# Fitting a helical minibinder to a Sphingomonadales cellulose synthase

This site on a Sphingomonadales cellulose synthase mixes tryptophan, valine and histidine side chains with charged groups, spread across strands, loops and a neighboring helix. A binder has to cover the nonpolar surface while leaving polar groups with partners or access to water.

Target sequence, possibly a single domain: MKEDFMEKPVVAPHAPDVAGLSLLTALTASEIFRSATASQARGFYVAIGKRIADFAAIDDVSNFSALTLRINHIWHAMHWGEASLTIDEDGIIIHHRDMPDALEGDVEGHWPDVRNAILEGAYDGWFRALGSGPELRTWIVHTHEGQIELRHGR

Starting binder: MSLEEIKKKMKEVLEKQREIYDKKDEVDEKINKVLEKIENEEDEEKLEELEEELEELEEEAEEYDDELADLSDEYHELKQEKLKKEEEEQ

Modelled complex:
């Protein structure tokens, strides 16, 4: 048993480079929006959101508190804030907060469209997995700084 | 406005947003079909016609995005009014 990690700083060969990942993400979005229509670019990122939903294991979820914990495990791992879910007579309200509102290297300003599309796809994917019917859909109601409100309903 | 009127207008905004999203889905399908035609067309005159059709569809989609942005602002204002009214009634 060695105490090297506790007494010596553990320095990985590379610390996680958030700025580099942000730049790669921004440049990827710029390239996609330059080479496709806005409609196609949004569809691409909606699909990415649905793939994010596949990472959450929700097959045994039976209530919104359990669902919220599973969803927020993913968001916390990505540093993309967290969600709370409420229900009213018209459907499910998703309150997403502390979402990054800017991305380093996003000089063309695509991040708001990208994040909104990804969130739309992810929440739609989770609700579909829980049995939501084809007449229901997920959409962005409004955004304000790092707060995004979505709705899932008719 | 009363709290009840504010809530009613918020619901109307949500309904309008949903209708516009459905219209955007239809426009997006048309855009994809035109892009498929462009990919398979070799006649320069027909390509110009298809590219004009694409431009018109993209303008329509942009108008829907502008409407959604306006509705988002309206919803935000109504939400702030709702919160203020709820505080006054406590």
């Amino acid at each position: 048993m060695k105490e090297d990690f506790m007494e010596k700083p553990v320095v990985a060969p590379h610390a996680p480079d958030v700025a580099g990942l942000s730049l790669l993400t921004a440049l990827t979005a710029s390239e996609i929006f330059r080479s496709a229509t806005a409609s196609q670019a949004r569809g691409f990122y909606v699909a990415i959101g649905k793939r994010i939903a596949d990472f959450a294991a929700i097959d045994d979820v039976s209530n919104f508190s359990a669902l919220t914990l599973r969803i927020n495990h993913i968001w916390h791992a990505m540093h993309w804030g967290e969600a709370s879910l409420t229900i009213d007579e018209d459907g499910i309200i998703i309150h997403h907060r502390d979402m990054p509102d800017a991305l380093e290297g996003d000089v063309e300003g695509h991040w708001p469209d990208v994040r909104n599309a990804i969130l739309e796809g992810a929440y739609d994917g989770w609700f579909r997995a829980l049995g939501s019917g084809p007449e229901l859909r997920t959409w962005i109601v409004h955004t304000h700084e790092g707060q995004i409100e979505l709705r899932h309903g008719r | 406005m009363s709290l009840e009127e504010i809530k009613k207008k918020m619901k109307e905004v949500l309904e309008k947003q949903r209708e516009i999203y459905d219209k955007k889905d239809e426009v997006d399908e048309k855009i994809n079909k035109v892009l498929e035609k462009i990919e398979n067309e070799e006649d320069e005159e027909k390509l110009e016609e298809l590219e004009e059709e694409l431009e018109e569809l993209e303008e329509e989609a942009e108008e829907y995005d502008d409407e959604l942005a306006d509705l988002s602002d309206e919803y935000h204002e109504l939400k702030q009014e709702k919160l203020k009214k709820e505080e006054e009634e406590q």

All structures, and every gain, loss or neutral effect, are computational estimates rather than measurements. Each mutant is built on and compared with the reference, the best design up to that point. Target residues are labeled as such; all others belong to the binder.

## p.His76Tyr

Replacing His76 with tyrosine in helix 2 gives a predicted gain. The histidine touches only target His144, whereas tyrosine lies against target His142 and His144 and hydrogen-bonds to the latter. Its longer reach and hydroxyl probably suit this histidine pair. The mutant becomes the reference.

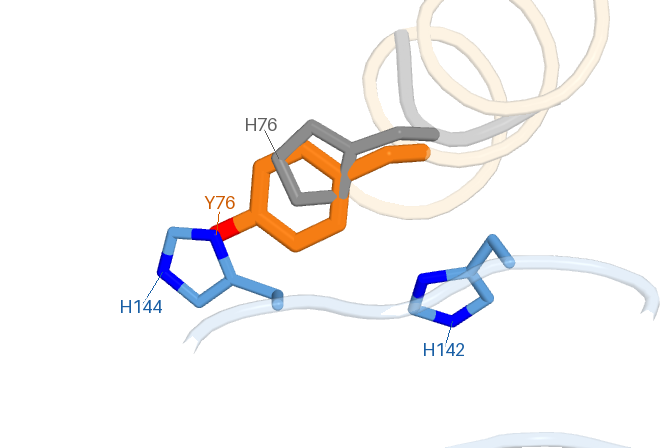
p.His76Tyr beside target His142 and His144, with the old side chain gray, the new one orange and target residues blue. These views use one predicted model apiece and draw its polar contacts as dashes; a bond that most other predictions lack is treated as absent in the text.

## p.Asp65Glu + p.Ser72Gly

These two helix 2 mutations leave computed binding essentially unchanged. Glu65 grazes target Arg42, where Asp65 has no steady partner. Gly72 trades serine's packing against target His142 for marginal contact with target Val141 and His142. Tyr21 gains a hydrogen bond to target Glu120, but Tyr75 leaves target His142. Neither mutation is kept.

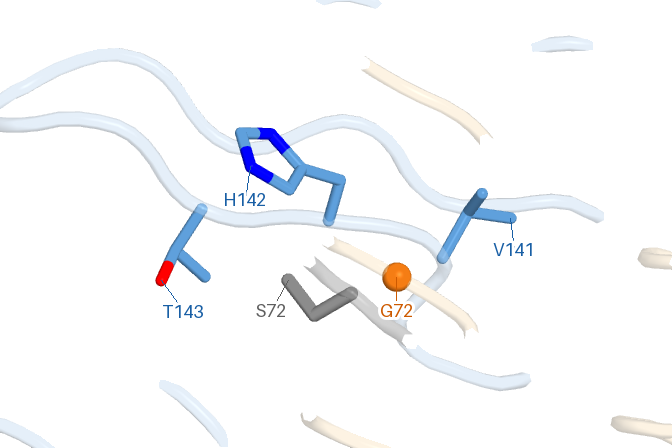
p.Ser72Gly near target Val141, His142 and Thr143.

## p.Tyr21His + p.Glu29Ala + p.Ser72Gly

This triple mutant is superior by the score. In helix 1, His21 rests against target Arg137 and Trp139 just as tyrosine does, and position 29 has no steady partner before or after. Gly72 again only brushes the target. The contacts do not explain the gain, and all three mutations carry forward together.

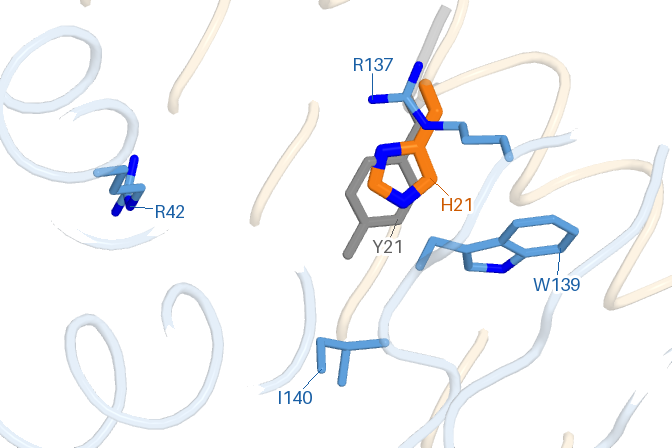
p.Tyr21His with target Arg42, Arg137, Trp139 and Ile140.

## p.Arg18Tyr + p.Leu35Val

Tyrosine at 18 with valine at 35, both in helix 1, is expected to reduce affinity. Tyr18 keeps arginine's packing partners but exchanges hydrogen bonds to the target backbone at Glu135 and Gly153 for one at Arg154. The shorter Val35 scarcely reaches target Thr37 and Gln40, which leucine covers. Gln17 also loses its hydrogen bond to target Trp139. Either mutation could be responsible.

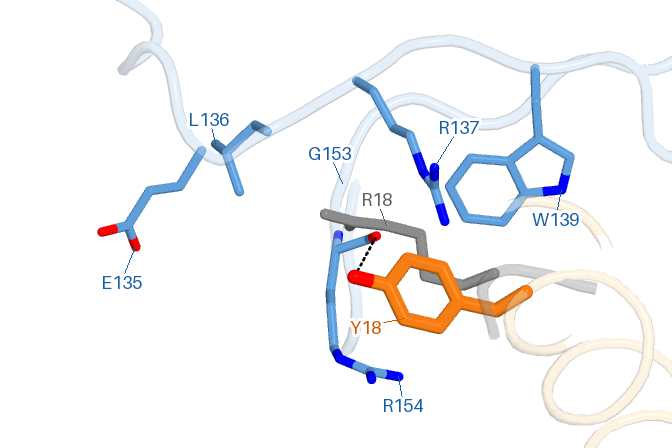
p.Arg18Tyr among target Glu135, Arg137, Trp139, Gly153 and Arg154.

## p.Arg18Tyr + p.Asp65Glu

Computed binding goes down when Tyr18 is paired with Glu65. Arginine's two hydrogen bonds give way to a backbone hydrogen bond with target Arg137. Glu65 merely touches target Arg42, with which Asp65 forms a salt bridge in the current reference. Glu58 and Glu62 gain polar contacts, but Gln17 again loses its bond to target Trp139.

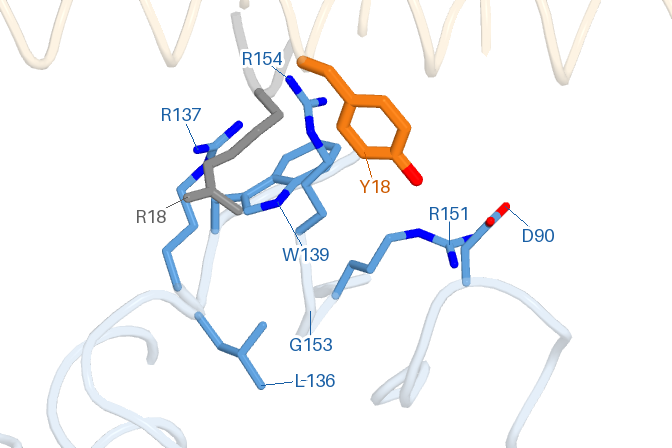
p.Arg18Tyr with target Arg137, Trp139, Arg151 and Arg154.

## p.His21Phe + p.Tyr76His

Phenylalanine at 21 and a return to histidine at 76 bring a large predicted loss. Phe21 keeps target Trp139 but loses target Arg137, and His76 keeps target His142 but loses target His144. Undoing the earlier gain at 76 probably contributes, although the share of each mutation is unknown.

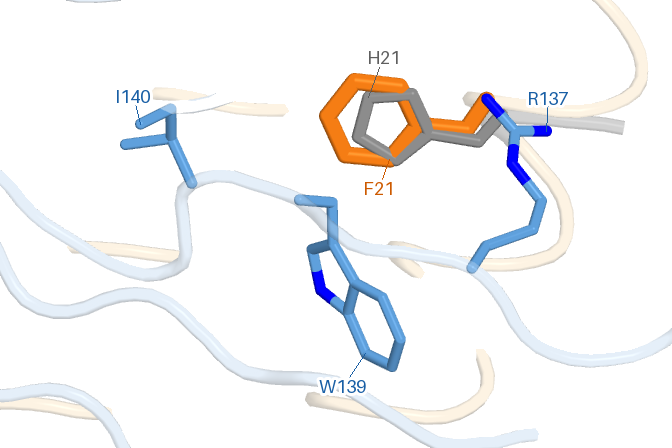
p.His21Phe beside target Arg137, Trp139 and Ile140.

## p.Gly72Ala

Alanine at 72 is far inferior by the score. The binder adopts a different pose, with Ala72 against target Phe64 and Ile87 instead of near target Val141 and His142. A methyl group may favor that nonpolar patch. Simple crowding is a doubtful explanation, since the larger serine fits the original pose.

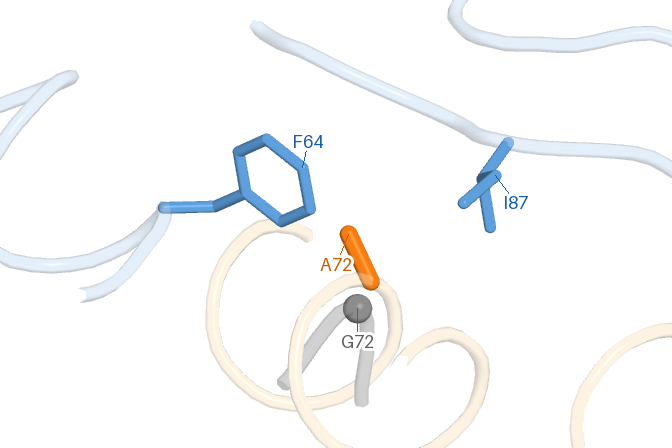
p.Gly72Ala near target Phe64 and Ile87, with the old binder laid onto the new pose.

## p.Arg18Tyr

On its own, tyrosine at 18 produces a predicted loss. The ring contacts target Trp139 and Arg154 but gives up target Arg137 and arginine's bonds to the target backbone. Hydrogen bonds from Gln17 to target Trp139 and from Asp28 to target Ser39 also disappear. The Gln17 bond is missing in all three Tyr18 mutants so far, suggesting that the ring disturbs its neighbor in this background.

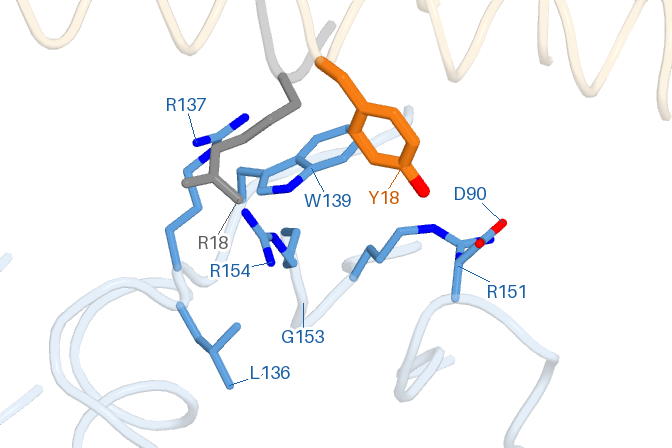
p.Arg18Tyr surrounded by target Arg137, Trp139, Gly153 and Arg154.

## p.Gln17Phe

Computed binding goes down sharply with phenylalanine at 17 in helix 1. Gln17 hydrogen-bonds to target Trp139 and to the backbone of target Val141, and a phenyl ring can do neither. Losing that polar anchor is a plausible cause, but the mutant cannot be placed reliably on the target.

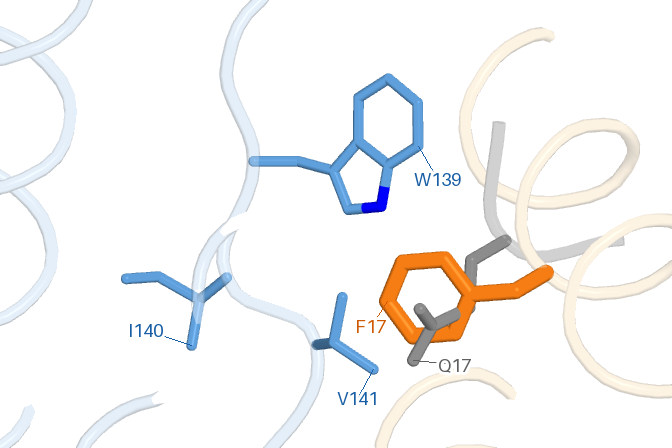
p.Gln17Phe with target Trp139, Ile140 and Val141.

## p.Leu14Lys + p.Gln17Asp + p.Tyr76Arg

These three charged replacements are expected to reduce affinity greatly, and no dependable pose emerges. In the reference, Leu14 in helix 1 covers target Trp139 and Val141, a nonpolar surface probably ill suited to lysine. The hydrogen-bonding amide at 17 and the ring at 76 vanish too, so the cause cannot be narrowed down.

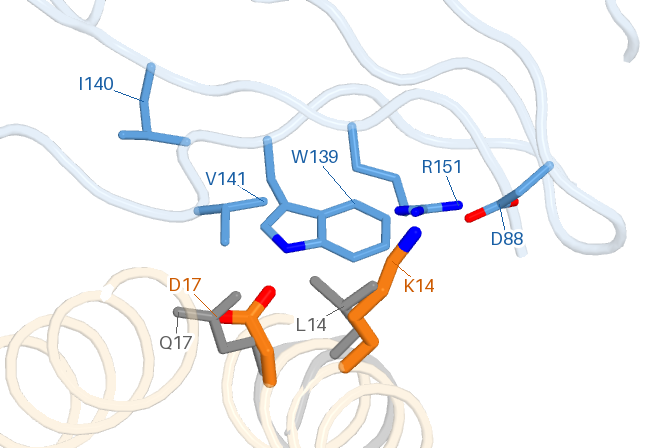
p.Leu14Lys + p.Gln17Asp near target Asp88, Trp139, Val141 and Arg151, with the mutant laid onto the earlier design's pose.

## p.Lys11Arg + p.Leu14Glu + p.Tyr76Pro

A large predicted loss follows from this combination, and the binder's placement is uncertain. Arginine could in principle preserve the salt bridge from Lys11 in helix 1 to target Asp90. Likelier liabilities are Glu14, which puts charge at a hydrophobic contact, and Pro76, which removes the aromatic ring and may distort helix 2.

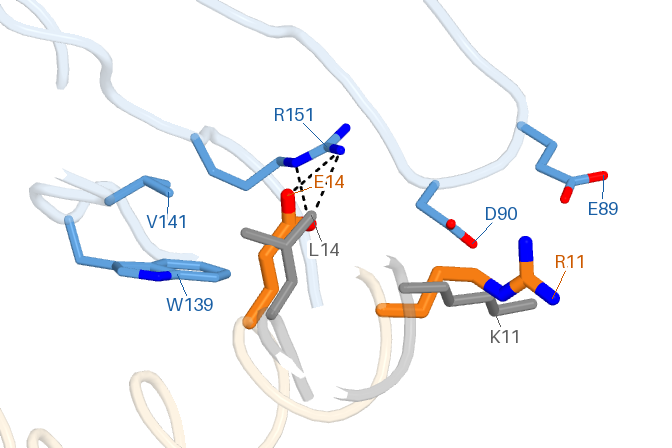
p.Lys11Arg + p.Leu14Glu with target Glu89, Asp90, Trp139, Val141 and Arg151.

## p.Lys11Ala + p.Asp25Lys + p.Tyr76Asp

By the score, this mutant is markedly inferior. Helix 1 loses the salt bridges from Lys11 to target Asp90 and from Asp25 to target Arg137, and Lys25 finds no steady partner. The short Asp76 reaches target His142 but not target His144. Lost charge pairing and reduced packing may both matter.

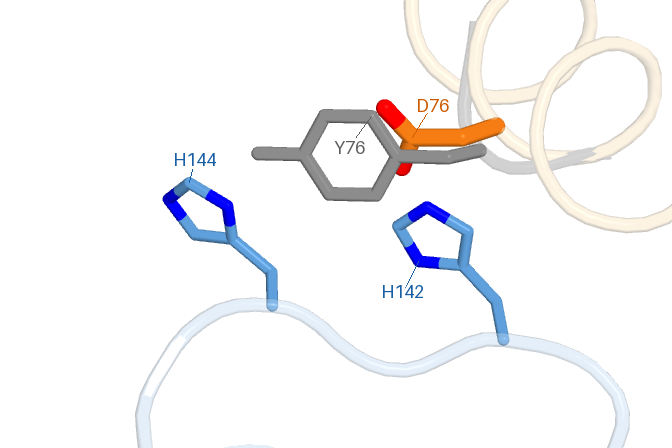
p.Tyr76Asp beside target His142 and His144.

## p.Arg18Ile + p.Asp65Asn

Isoleucine at 18 with asparagine at 65 is expected to enhance affinity. Ile18 sits against target Trp139 and Arg154 without arginine's hydrogen bonds, and Asn65 gives up the salt bridge to target Arg42. Removing a positive charge near target Arg137 and Arg154, without adding a bulky ring, may compensate. Glu58 gains hydrogen bonds to target Thr37 and Ser39, though these also appear with the unfavorable p.Arg18Tyr. Neither mutation is tested alone, and both enter the reference.

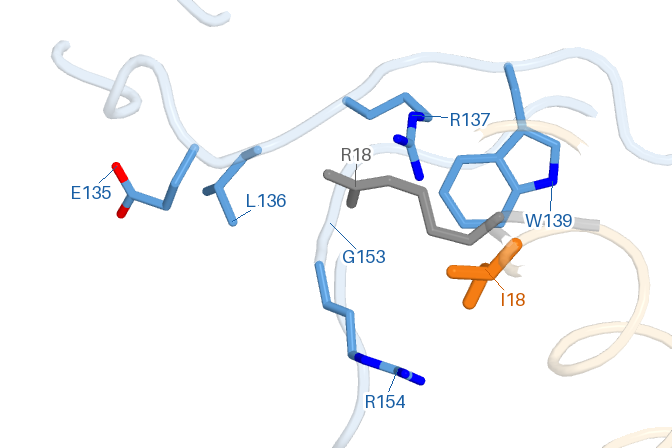
p.Arg18Ile among target Glu135, Arg137, Trp139, Gly153 and Arg154.

## p.Ile18Tyr + p.Lys24Met

With these two helix 1 mutations, computed binding goes down and the pose changes. Position 18 leaves target Trp139 and Arg154 for target Thr86. Met24 meets target Ser84, whereas Lys24 has no steady contact. The altered surface may encourage a competing arrangement.

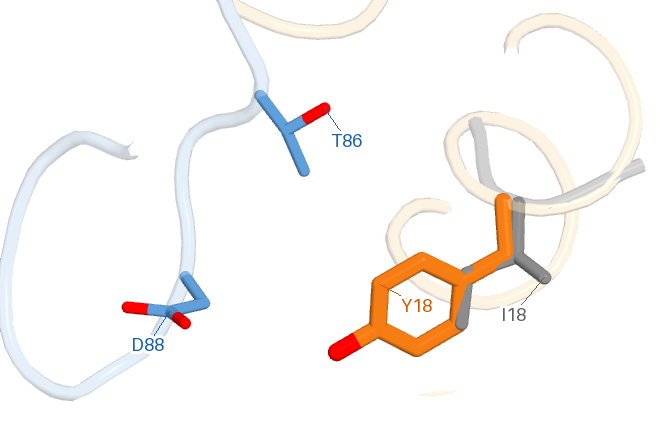
p.Ile18Tyr near target Thr86 and Asp88, with the old binder laid onto the new pose.

## p.Glu15Lys + p.Ile18Tyr

Lysine at 15 with tyrosine at 18 is about equal by the score. Position 15 in helix 1 has no steady target contact in either form. Tyr18 retains isoleucine's partners, adds target Arg137 and hydrogen-bonds to the backbone of target Glu135. Tyrosine is thus tolerated here, but the extra contacts bring no net benefit, and the reference stands.

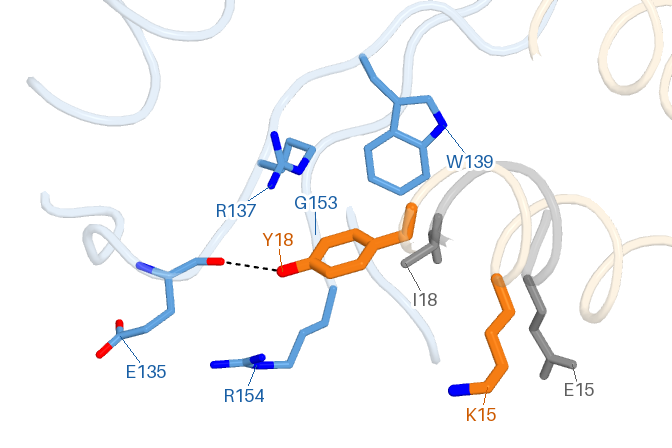
p.Glu15Lys + p.Ile18Tyr with target Glu135, Arg137, Trp139 and Arg154.

## p.Ile31Leu + p.Glu58Thr

This pair, one mutation in each helix, gives a predicted loss. Leu31 only skims target Ser39, against which isoleucine packs. Thr58 loses all of glutamate's hydrogen bonds to target Thr37 and Ser39, probably because it is too short. A new bond from Asp28 to target Ser39 apparently does not make up the difference.

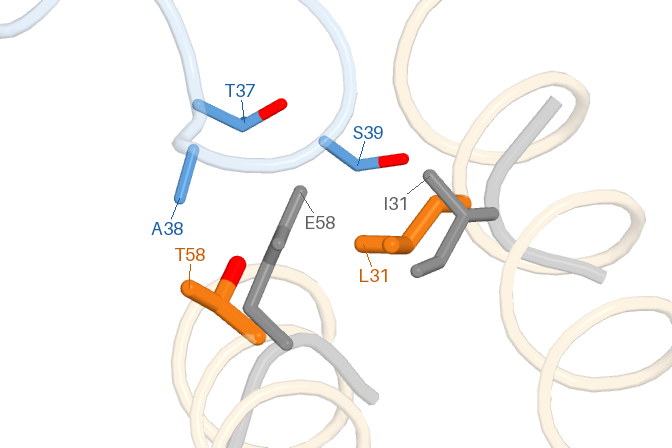
p.Ile31Leu + p.Glu58Thr beside target Thr37, Ala38 and Ser39.

## p.Ile18Tyr + p.Asn65Glu + p.Glu81Met

Together, these mutations are expected to reduce affinity. Tyr18 keeps target Trp139 and Arg154 and adds a backbone hydrogen bond with target Arg137. Glu65 meets target Arg42 more fully than asparagine does, while position 81 in helix 2 remains off the interface. These contacts offer no clear reason for the loss.

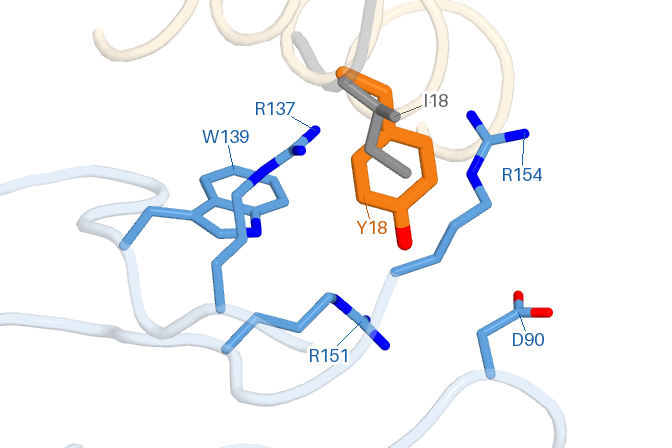
p.Ile18Tyr with target Arg137, Trp139, Arg151 and Arg154.

## p.Leu35Met + p.Glu62Ile

Methionine at 35 with isoleucine at 62 is inferior by the score. Met35 preserves leucine's contact with target Gln40. In helix 2, Ile62 loses the salt bridge to target Arg42, and nearby Glu58 loses its bond to the backbone of target Ser39. These polar losses are the likelier cause, though the mutations are not separated.

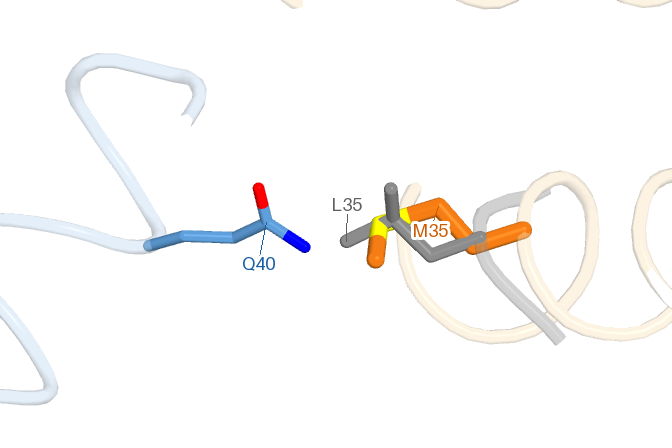
p.Leu35Met beside target Gln40.

## p.Arg18Ile + p.Tyr21His + p.Glu29Ala + p.Asp65Asn + p.Ser72Gly + p.His76Tyr

The best design overall carries these six mutations. It shows a large predicted gain over the start and has a confidently modelled interface.

Final sequence: MSLEEIKKKMKEVLEKQIEIHDKKDEVDAKINKVLEKIENEEDEEKLEELEEELEELEEEAEEYNDELADLGDEYYELKQEKLKKEEEEQ

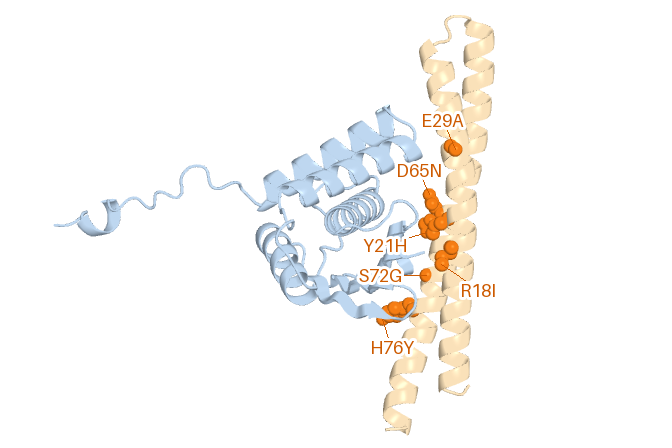
The final complex, with the target pale blue, the binder pale orange and side chains that differ from the start as orange spheres.

## What the predictions favor

Along the target's strands, the predictions favor nonpolar packing combined with specific hydrogen bonds. Leu14 covers target Val141, Ile18 and His21 meet target Trp139, and the Gln17 amide bonds to both target residues. Tyr76, the only gain isolated by a single mutation, spans target His142 and His144, while Tyr75 bonds to target Glu149.

Around this center, the favored design has complementary charges: Lys11 for target Glu89 and Asp90, Asp22 and Asp25 for target Arg137, Glu62 for target Arg42, and Lys79 for target Glu149. Glu58 supplies the long polar side chain that reaches target Thr37 and Ser39.

Single mutants argue against phenylalanine at 17, alanine at 72 and tyrosine in place of Arg18. Combined mutants suggest, less directly, avoiding charge at 14, charge or proline at 76, a shorter side chain at 58, and removal of the salt bridges at 11, 25 and 62. Extra contacts alone do not reliably raise predicted affinity.